Substitutions in a nanobody directed against a Pantoea LprI-like domain

A lone tyrosine was the only aromatic residue in the helical site studied here, on the lysozyme inhibitor LprI-like N-terminal domain-containing protein from Pantoea. No nanobody described here was made or assayed; all structures and binding effects were predicted.

Target sequence: MKRLHKLALIAVSLGISASALAEDTCVKQPSDGALFQCTVQQKKLAEDDLNKEYQTAKKRIVQMYGTQKKLADDYVATLVDTQRSWLRYRDGQCKLEAFAAEEGSNANAVATNLCVIRIDKERTAILKQLPY

Starting nanobody: QVQLQESGGGLVQAGGSLRLSCAASGSITDDNDMGWYRQAPGKEREFVAAIVLGVITIYADSVKGRFTISRDNAKNTVYLQMNSLKPEDTAVYYCAVDLNVATDERYWGQGTQVTVSS

In silico complex, binder last:
Amino acid sequence: MKRLHKLALIAVSLGISASALAEDTCVKQPSDGALFQCTVQQKKLAEDDLNKEYQTAKKRIVQMYGTQKKLADDYVATLVDTQRSWLRYRDGQCKLEAFAAEEGSNANAVATNLCVIRIDKERTAILKQLPY
Amino acid sequence: QVQLQESGGGLVQAGGSLRLSCAASGSITDDNDMGWYRQAPGKEREFVAAIVLGVITIYADSVKGRFTISRDNAKNTVYLQMNSLKPEDTAVYYCAVDLNVATDERYWGQGTQVTVSS
Repeated sequence: MKRLHKLALIAVSLGISASALAEDTCVKQPSDGALFQCTVQQKKLAEDDLNKEYQTAKKRIVQMYGTQKKLADDYVATLVDTQRSWLRYRDGQCKLEAFAAEEGSNANAVATNLCVIRIDKERTAILKQLPY
Repeated sequence: QVQLQESGGGLVQAGGSLRLSCAASGSITDDNDMGWYRQAPGKEREFVAAIVLGVITIYADSVKGRFTISRDNAKNTVYLQMNSLKPEDTAVYYCAVDLNVATDERYWGQGTQVTVSS
């Protein structure tokens, strides 16, 4: 949050609405079924992007610490563990955000998917900063 | 789409050694984290070792210095060399591969029994 205000180029509104808050992209869908399918598609894109950035981040860490094997091993081990913990956090948080909607309903699935998309994109942005 | 097959388990006396193998079929690259987990009767499955990017090795504290993970990329096979085995290492050992960290898409092998007798 604080970093967004200091980096005008980052806050240049690179079409943040166009760069995919899935809620904005999917709100125009003509039916509840089309809305759900839109969020499924947007979630897949966010999950693929996160997975790609995770792999790339591991490679950047190894490249930075290339001759310092113990440091590279320790950094990557910390990332692997942190990513596993993050996944549990994300899934729990999205259960909370969808809580008011009945389990098994389209409203619950849509709320869950929108939450996952948002948190995945936030995590991807953090991973792009690794290694510090 | 990915299938994992473990081998190399068995009965061994304390202080002995075993080498586990995990042959993977399907589309796997060095980007996919691979590792070993174990589950003793009545306990939860626990992490043992992982190999990341084909070269980074990670170990649980309980096995550091005794176990060595390695990977043969040409055979798409991961190994666990287990030395100085203790009765508390007795468990079913499972191979795993992580395909996607955002979807928790992980494949498991069938497991191979390791029994360490006194």

Numbering ran sequentially along each chain, not by an antibody scheme. At the outset, the nanobody's CDR1 lay against target Tyr54, Lys58 and Lys59, CDR2 against Val62, Val76 and Ala77, and CDR3 between Glu47 and Arg90. Each mutant was built on, and compared with, the best design so far, termed the template. Substituted residues always belonged to the binder, and their contact partners to the target.

1. Asp33 to Ser in CDR1 was combined with Asp104 to Asn and Arg106 to Tyr in CDR3. Asp33 had bonded to target Tyr54 and Lys58, Asp104 had touched Leu87, and Arg106 had faced the like-charged Arg84. Predicted target engagement was greatly reduced. Asn104 retained Leu87 and Tyr106 found no stable partner. Ser33 offered Lys58 only a hydrogen bond, so the lost salt bridge probably contributed.

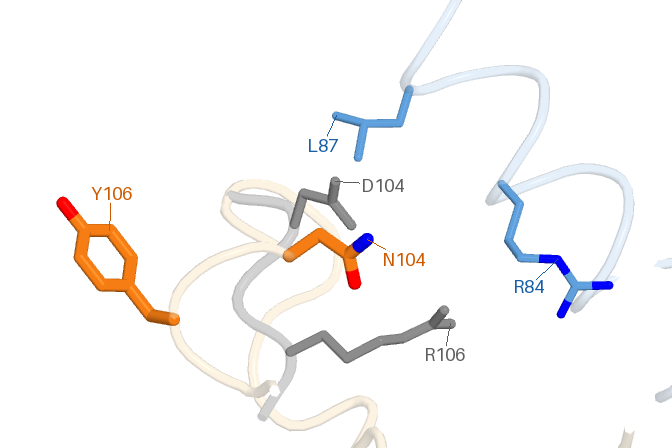
Asp104 to Asn and Arg106 to Tyr beside target Arg84 and Leu87, with old side chains gray, new ones orange and target residues blue. Here and below, any dashes link polar atoms that lie close in one sampled model; the text goes by what most predictions agree on, which may be fewer bonds.

2. Asn100 to Glu, Val101 to Thr and Arg106 to Tyr altered CDR3. Asn100 had rested on target Asn51, while Val101 had bonded to it through the backbone and packed against Tyr54 and Gln83. The model suggested a less potent binder. Tyr106 hydrogen-bonded to Arg84, but Glu100 only grazed Asn51, Thr101 kept just Tyr54, and binder Ala102 lost Glu47 and Arg90. These losses apparently outweighed the gains.

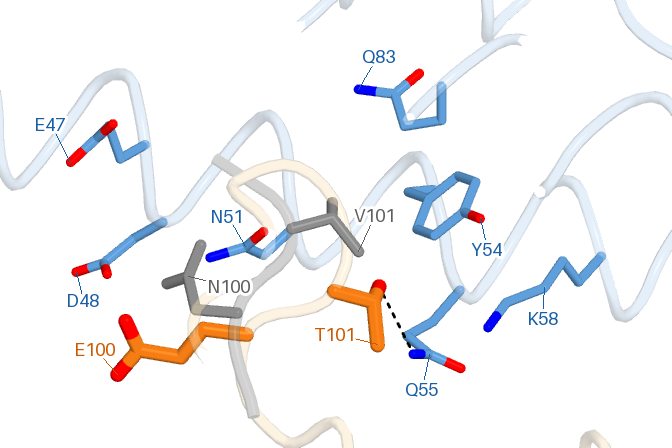
Asn100 to Glu and Val101 to Thr near target Asn51, Tyr54 and Gln83.

3. Asp33 to Tyr, Asn100 to Phe and Val101 to Phe replaced residues contacting target Asn51, Tyr54 and Lys58. Computed binding deteriorated sharply. No reliable complex emerged, leaving new contacts unknown; three rings may have been too bulky for this surface.

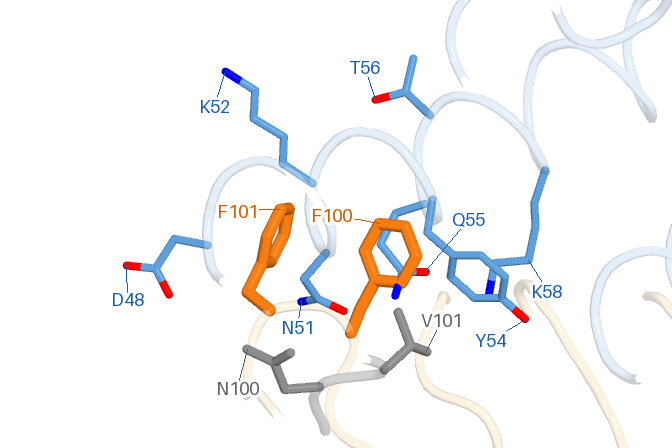
Asn100 to Phe and Val101 to Phe, overlaid on the template's pose near target Asn51, Tyr54 and Gln55.

4. Asp33 to Trp alone replaced the carboxylate bonded to target Tyr54 and Lys58. The mutant was predicted to bind less readily. The indole lay against Val80 and Arg84 instead, suggesting that added packing could not repay the lost hydrogen bond and salt bridge.

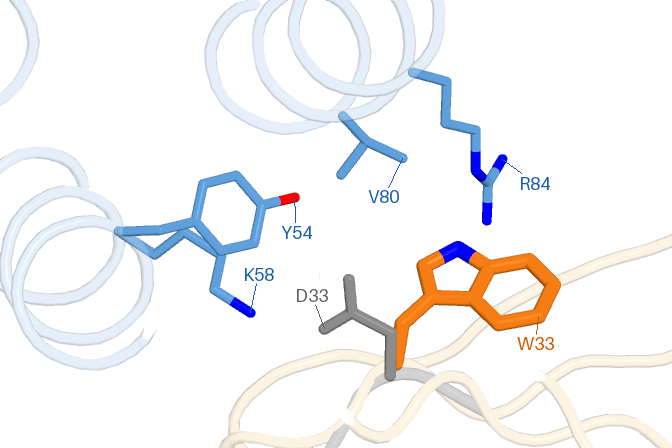
Asp33 to Trp among target Tyr54, Lys58, Val80 and Arg84.

5. Val55 to Pro in CDR2 accompanied Val101 to Ile and Thr103 to Val. The original residues had contacted target Lys69 (through the backbone), the Tyr54 region and Glu47, respectively. When introduced together, the substitutions impaired modelled binding. All those contacts survived and Ile101 also reached Arg84, so the contacts did not explain the decline.

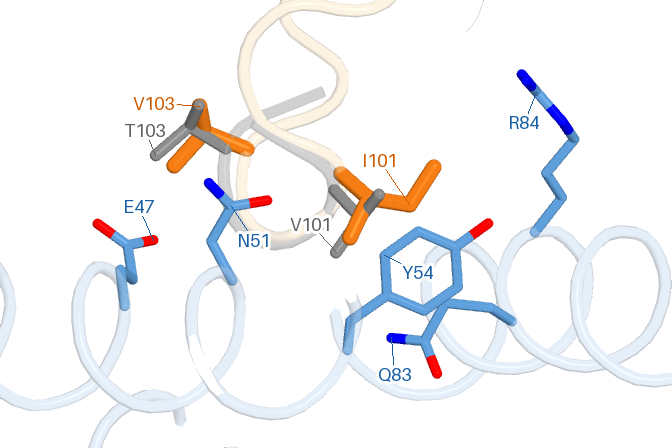
Val101 to Ile and Thr103 to Val near target Glu47, Tyr54 and Arg84.

6. Thr57 to Ile, Asp98 to Arg and Arg106 to Thr involved peripheral residues: Thr57 had grazed target Lys69 and Asp73, and the other two had lain near Arg84. This combination tended to leave predicted binding alone, and the template was retained. Ile57 stayed marginal, Thr106 made no lasting contact, and Arg98 approached Arg84, perhaps exchanging one repulsion for another.

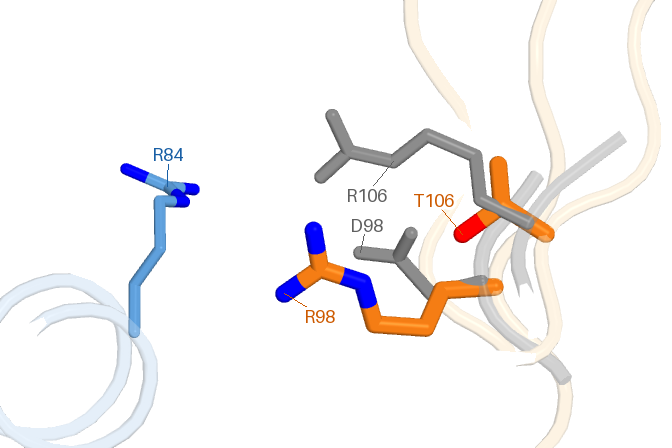
Asp98 to Arg and Arg106 to Thr beside target Arg84.

7. Asp31 to Asn in CDR1 joined Leu99 to Asn and Ala102 to Lys. Asp31 had paired with target Lys59, Leu99 had backbone-bonded to Asn51, and Ala102 had nestled against Glu47, Leu50 and Arg90. Computed engagement fell steeply, and the mutant could not be placed with confidence. Neutralizing Asp31 or crowding a lysine beside Arg90 could each have contributed.

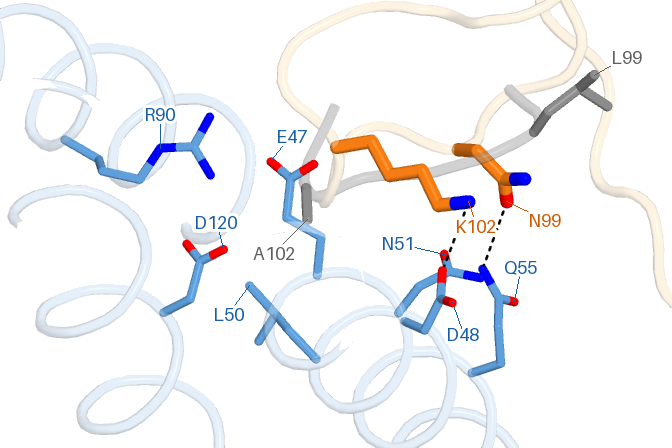
Leu99 to Asn and Ala102 to Lys near target Glu47, Leu50, Asn51 and Arg90.

8. Val52 to Ile lengthened a CDR2 side chain that had packed against target Lys58 and Val76. This substitution was predicted to render the binder more potent, and the mutant became the template. Ile52 kept both partners, and binder Thr57 gained a backbone hydrogen bond to Asp73. The extra carbon plausibly seated the loop more snugly on this nonpolar patch.

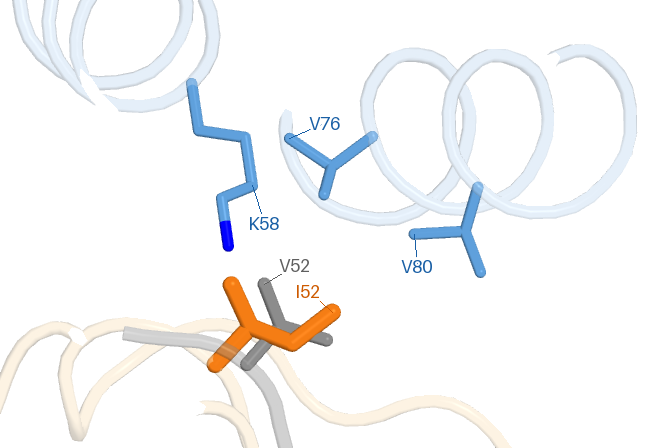
Val52 to Ile beside target Lys58, Val76 and Val80.

9. Val55 to Thr, Ile58 to Leu and Val101 to Ile changed residues touching target Lys69, Ala77 and the Tyr54 region, respectively. Modelled binding deteriorated relative to the template. Leu58 kept Ala77 and Ile101 again reached Arg84, but Thr55 lost Lys69. Binder Thr57 and Leu99 also lost their backbone bonds, suggesting less favorably seated loops despite a new salt bridge from Asp104 to Arg84.

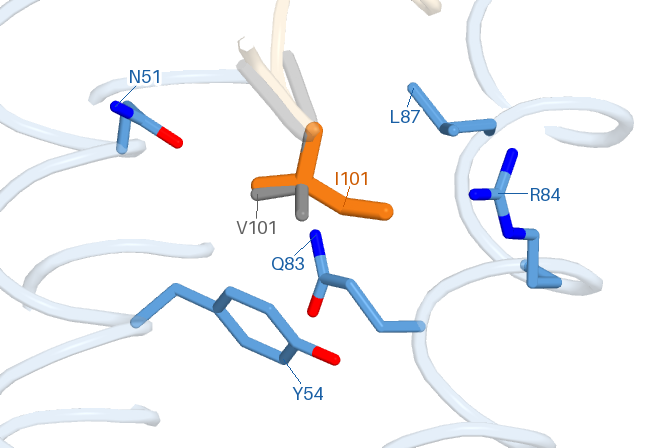
Val101 to Ile near target Asn51, Tyr54, Gln83 and Arg84.

10. Asp33 to Glu, Leu99 to Val and Val101 to Ser were combined. Asp33 had paired with target Lys58, both CDR3 residues had backbone-bonded to Asn51, and Val101 had covered Tyr54 and Gln83. The mutant was expected to bind more readily, and all three substitutions were carried forward. Val99 scarcely reached Asn51, but Glu33 kept the salt bridge, Ser101 kept Asn51 and Tyr54, and both hydrogen-bonded to Gln55. This added polar bonding may have helped, although no substitution was isolated.

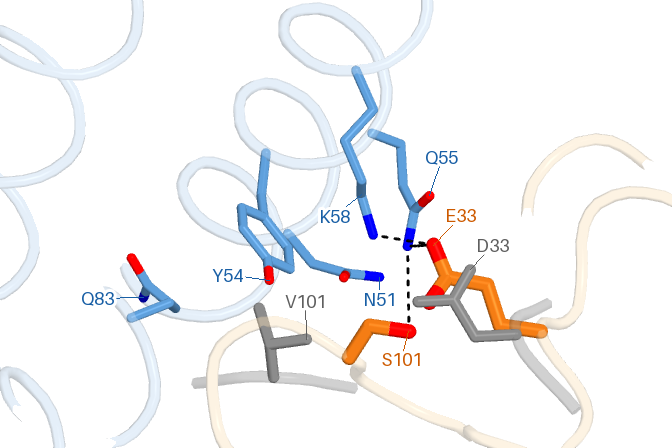
Asp33 to Glu and Val101 to Ser near target Tyr54, Gln55 and Lys58.

11. Ser101 to Val, a reversion, accompanied Thr103 to Ala and Asp104 to Arg. Ser101 had bonded to target Asn51 and Gln55, Thr103 had only brushed Glu47 and nearby residues, and Asp104 had rested on Leu87. Introduced together, they improved predicted binding and gave the next template. The bonds to Gln55 disappeared, but Ala103 packed against Glu47, and binder Glu33 gained Tyr54 and Arg84. Arg104 bonded to the Leu87 backbone and formed a salt bridge with Asp91. The new charge pairs probably outweighed its proximity to Arg90.

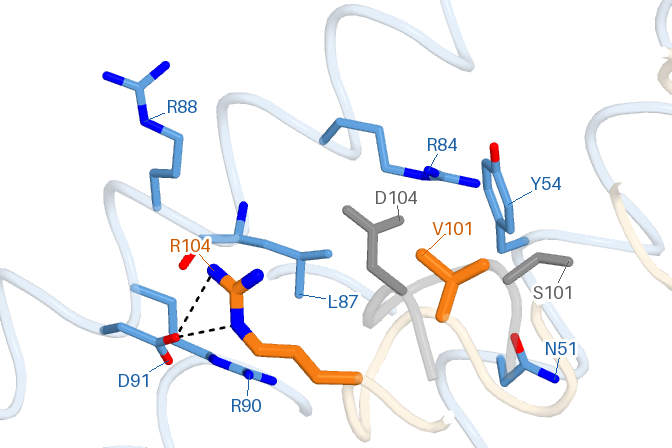
Ser101 to Val and Asp104 to Arg near target Tyr54, Leu87, Arg90 and Asp91.

12. Val55 to Ile, Ala103 to Gly and Arg106 to Tyr came next. Val55 had by then no stable partner, Ala103 had touched target Glu47, and Arg106 had faced Arg84. The set markedly worsened computed binding. Ile55 grazed Lys69, Gly103 nearly lost Glu47, and Tyr106 remained unengaged. Glycine may have loosened CDR3, but these small contact changes hardly accounted for so large a decline.

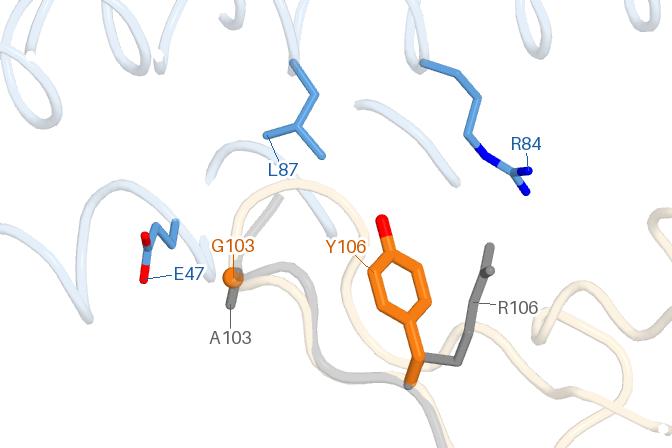
Ala103 to Gly and Arg106 to Tyr near target Glu47, Arg84 and Leu87.

13. Glu33 to His, Leu53 to Phe and Asp98 to Asn were combined. Glu33 had linked target Tyr54, Lys58 and Arg84, Leu53 had packed along Lys58 and Lys59, and Asp98 had paired with Arg84. Predicted engagement was severely reduced, with no trustworthy binding geometry. Removing both carboxylates from this basic surface was a likely cause, though the phenylalanine could have contributed.

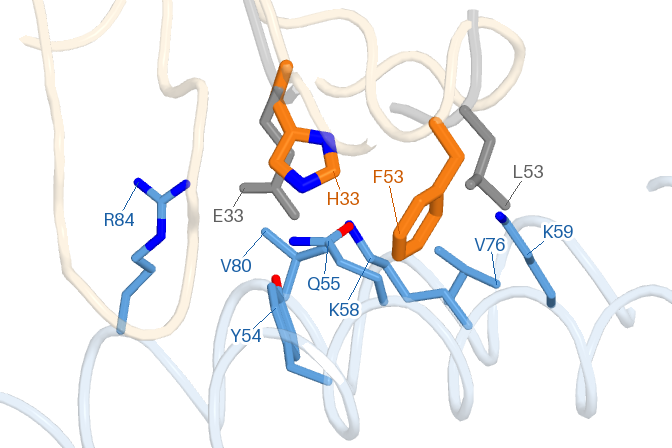
Glu33 to His and Leu53 to Phe, overlaid on the template's pose near target Tyr54, Lys58, Lys59 and Arg84.

14. Ile56 to Arg, Asp98 to Gln and Arg106 to Tyr replaced a CDR2 residue lying on target Asp73 and Val76, and two residues near Arg84. The model indicated a far less potent binder. Arg56 paired with Asp73 but left Val76 and approached the like-charged Lys69. Gln98 and Tyr106 lacked stable partners, and binder Glu33 lost Tyr54 and Lys58. One new salt bridge apparently could not offset these losses.

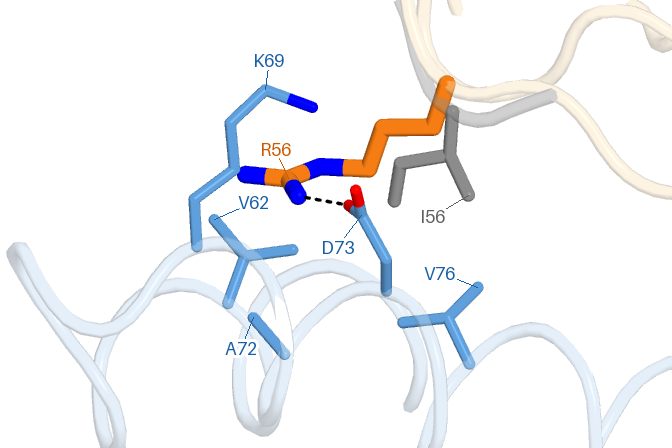
Ile56 to Arg among target Val62, Lys69, Asp73 and Val76.

15. Glu33 to Tyr, Ala102 to Tyr and Ala103 to Arg enlarged the partner of target Tyr54, Lys58 and Arg84, along with two alanines touching Glu47. Modelled binding deteriorated drastically, and no dependable complex was obtained. Lost charge pairing and crowding of CDR3 were both plausible explanations.

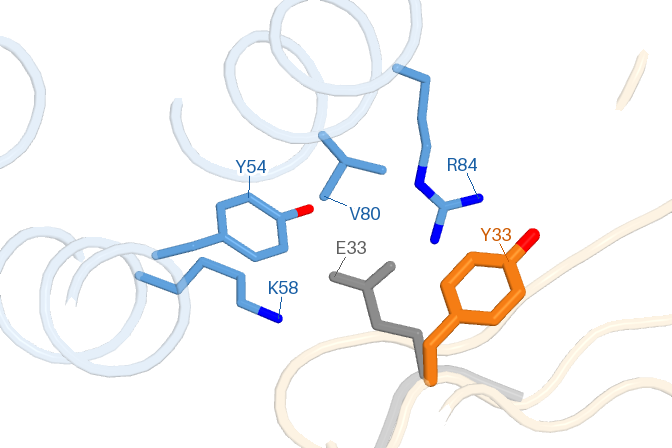
Glu33 to Tyr, overlaid on the template's pose near target Tyr54, Lys58, Val80 and Arg84.

16. Asp31 to Leu, Ile56 to Asn and Asn100 to Ser were combined. Asp31 had paired with target Lys59, Ile56 had covered Asp73 and Val76, and Asn100 had hydrogen-bonded to Asp48. The mutant was predicted to bind less readily. Asn56 bonded to Asp73, but the Lys59 salt bridge, Val76 packing and Asp48 bond all disappeared, probably costing more than was gained.

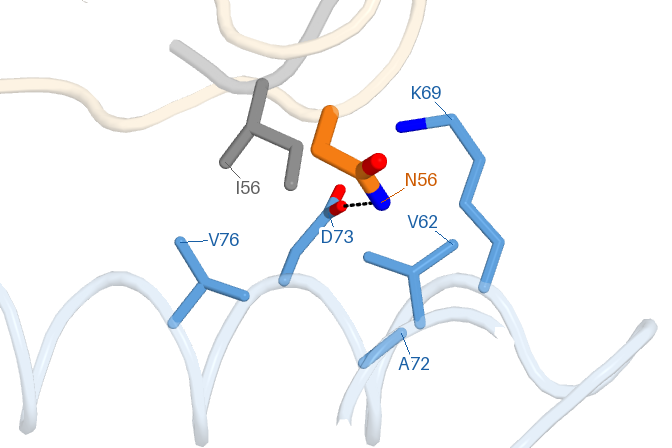
Ile56 to Asn among target Val62, Lys69, Asp73 and Val76.

Mutant 11 was the best design overall, with a confidently modelled interface and far better predicted binding than the start. It carried Asp33 to Glu, Val52 to Ile, Leu99 to Val, Thr103 to Ala and Asp104 to Arg.

Final nanobody: QVQLQESGGGLVQAGGSLRLSCAASGSITDDNEMGWYRQAPGKEREFVAAIILGVITIYADSVKGRFTISRDNAKNTVYLQMNSLKPEDTAVYYCAVDVNVAARERYWGQGTQVTVSS

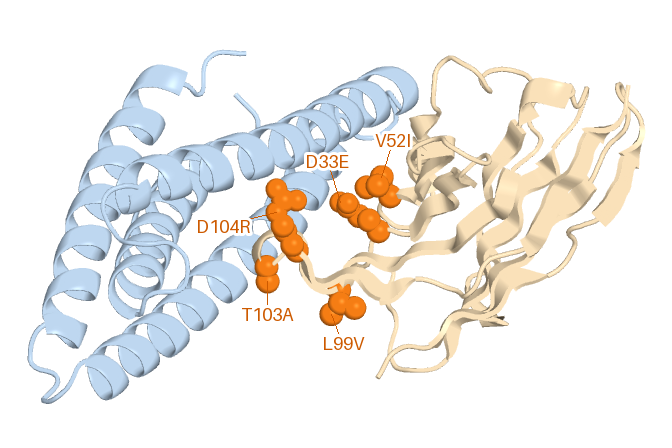
The final complex, with the target pale blue, the binder pale orange and side chains differing from the start shown as orange spheres.

Taken together, the predictions favored carboxylates facing the target's basic residues: binder Glu33 between Tyr54, Lys58 and Arg84, supported by Asp31 at Lys59 and Asp98 at Arg84. In CDR2 they favored branched aliphatic side chains at positions 52, 53, 56 and 58, covering target Val76, Ala77, Val80 and the lysine stems. In CDR3 they favored Asn100 at target Asp48, compact residues at 101 to 103 against Tyr54, Asn51 and Glu47, and Arg104 reaching Asp91. They disfavored losing the acid at binder position 33, as well as combinations containing bulky residues at 101 to 103, polar residues at 56 or tyrosine at 106. Only the preferences for Ile over Val at 52 and Asp over Trp at 33 rested on single substitutions.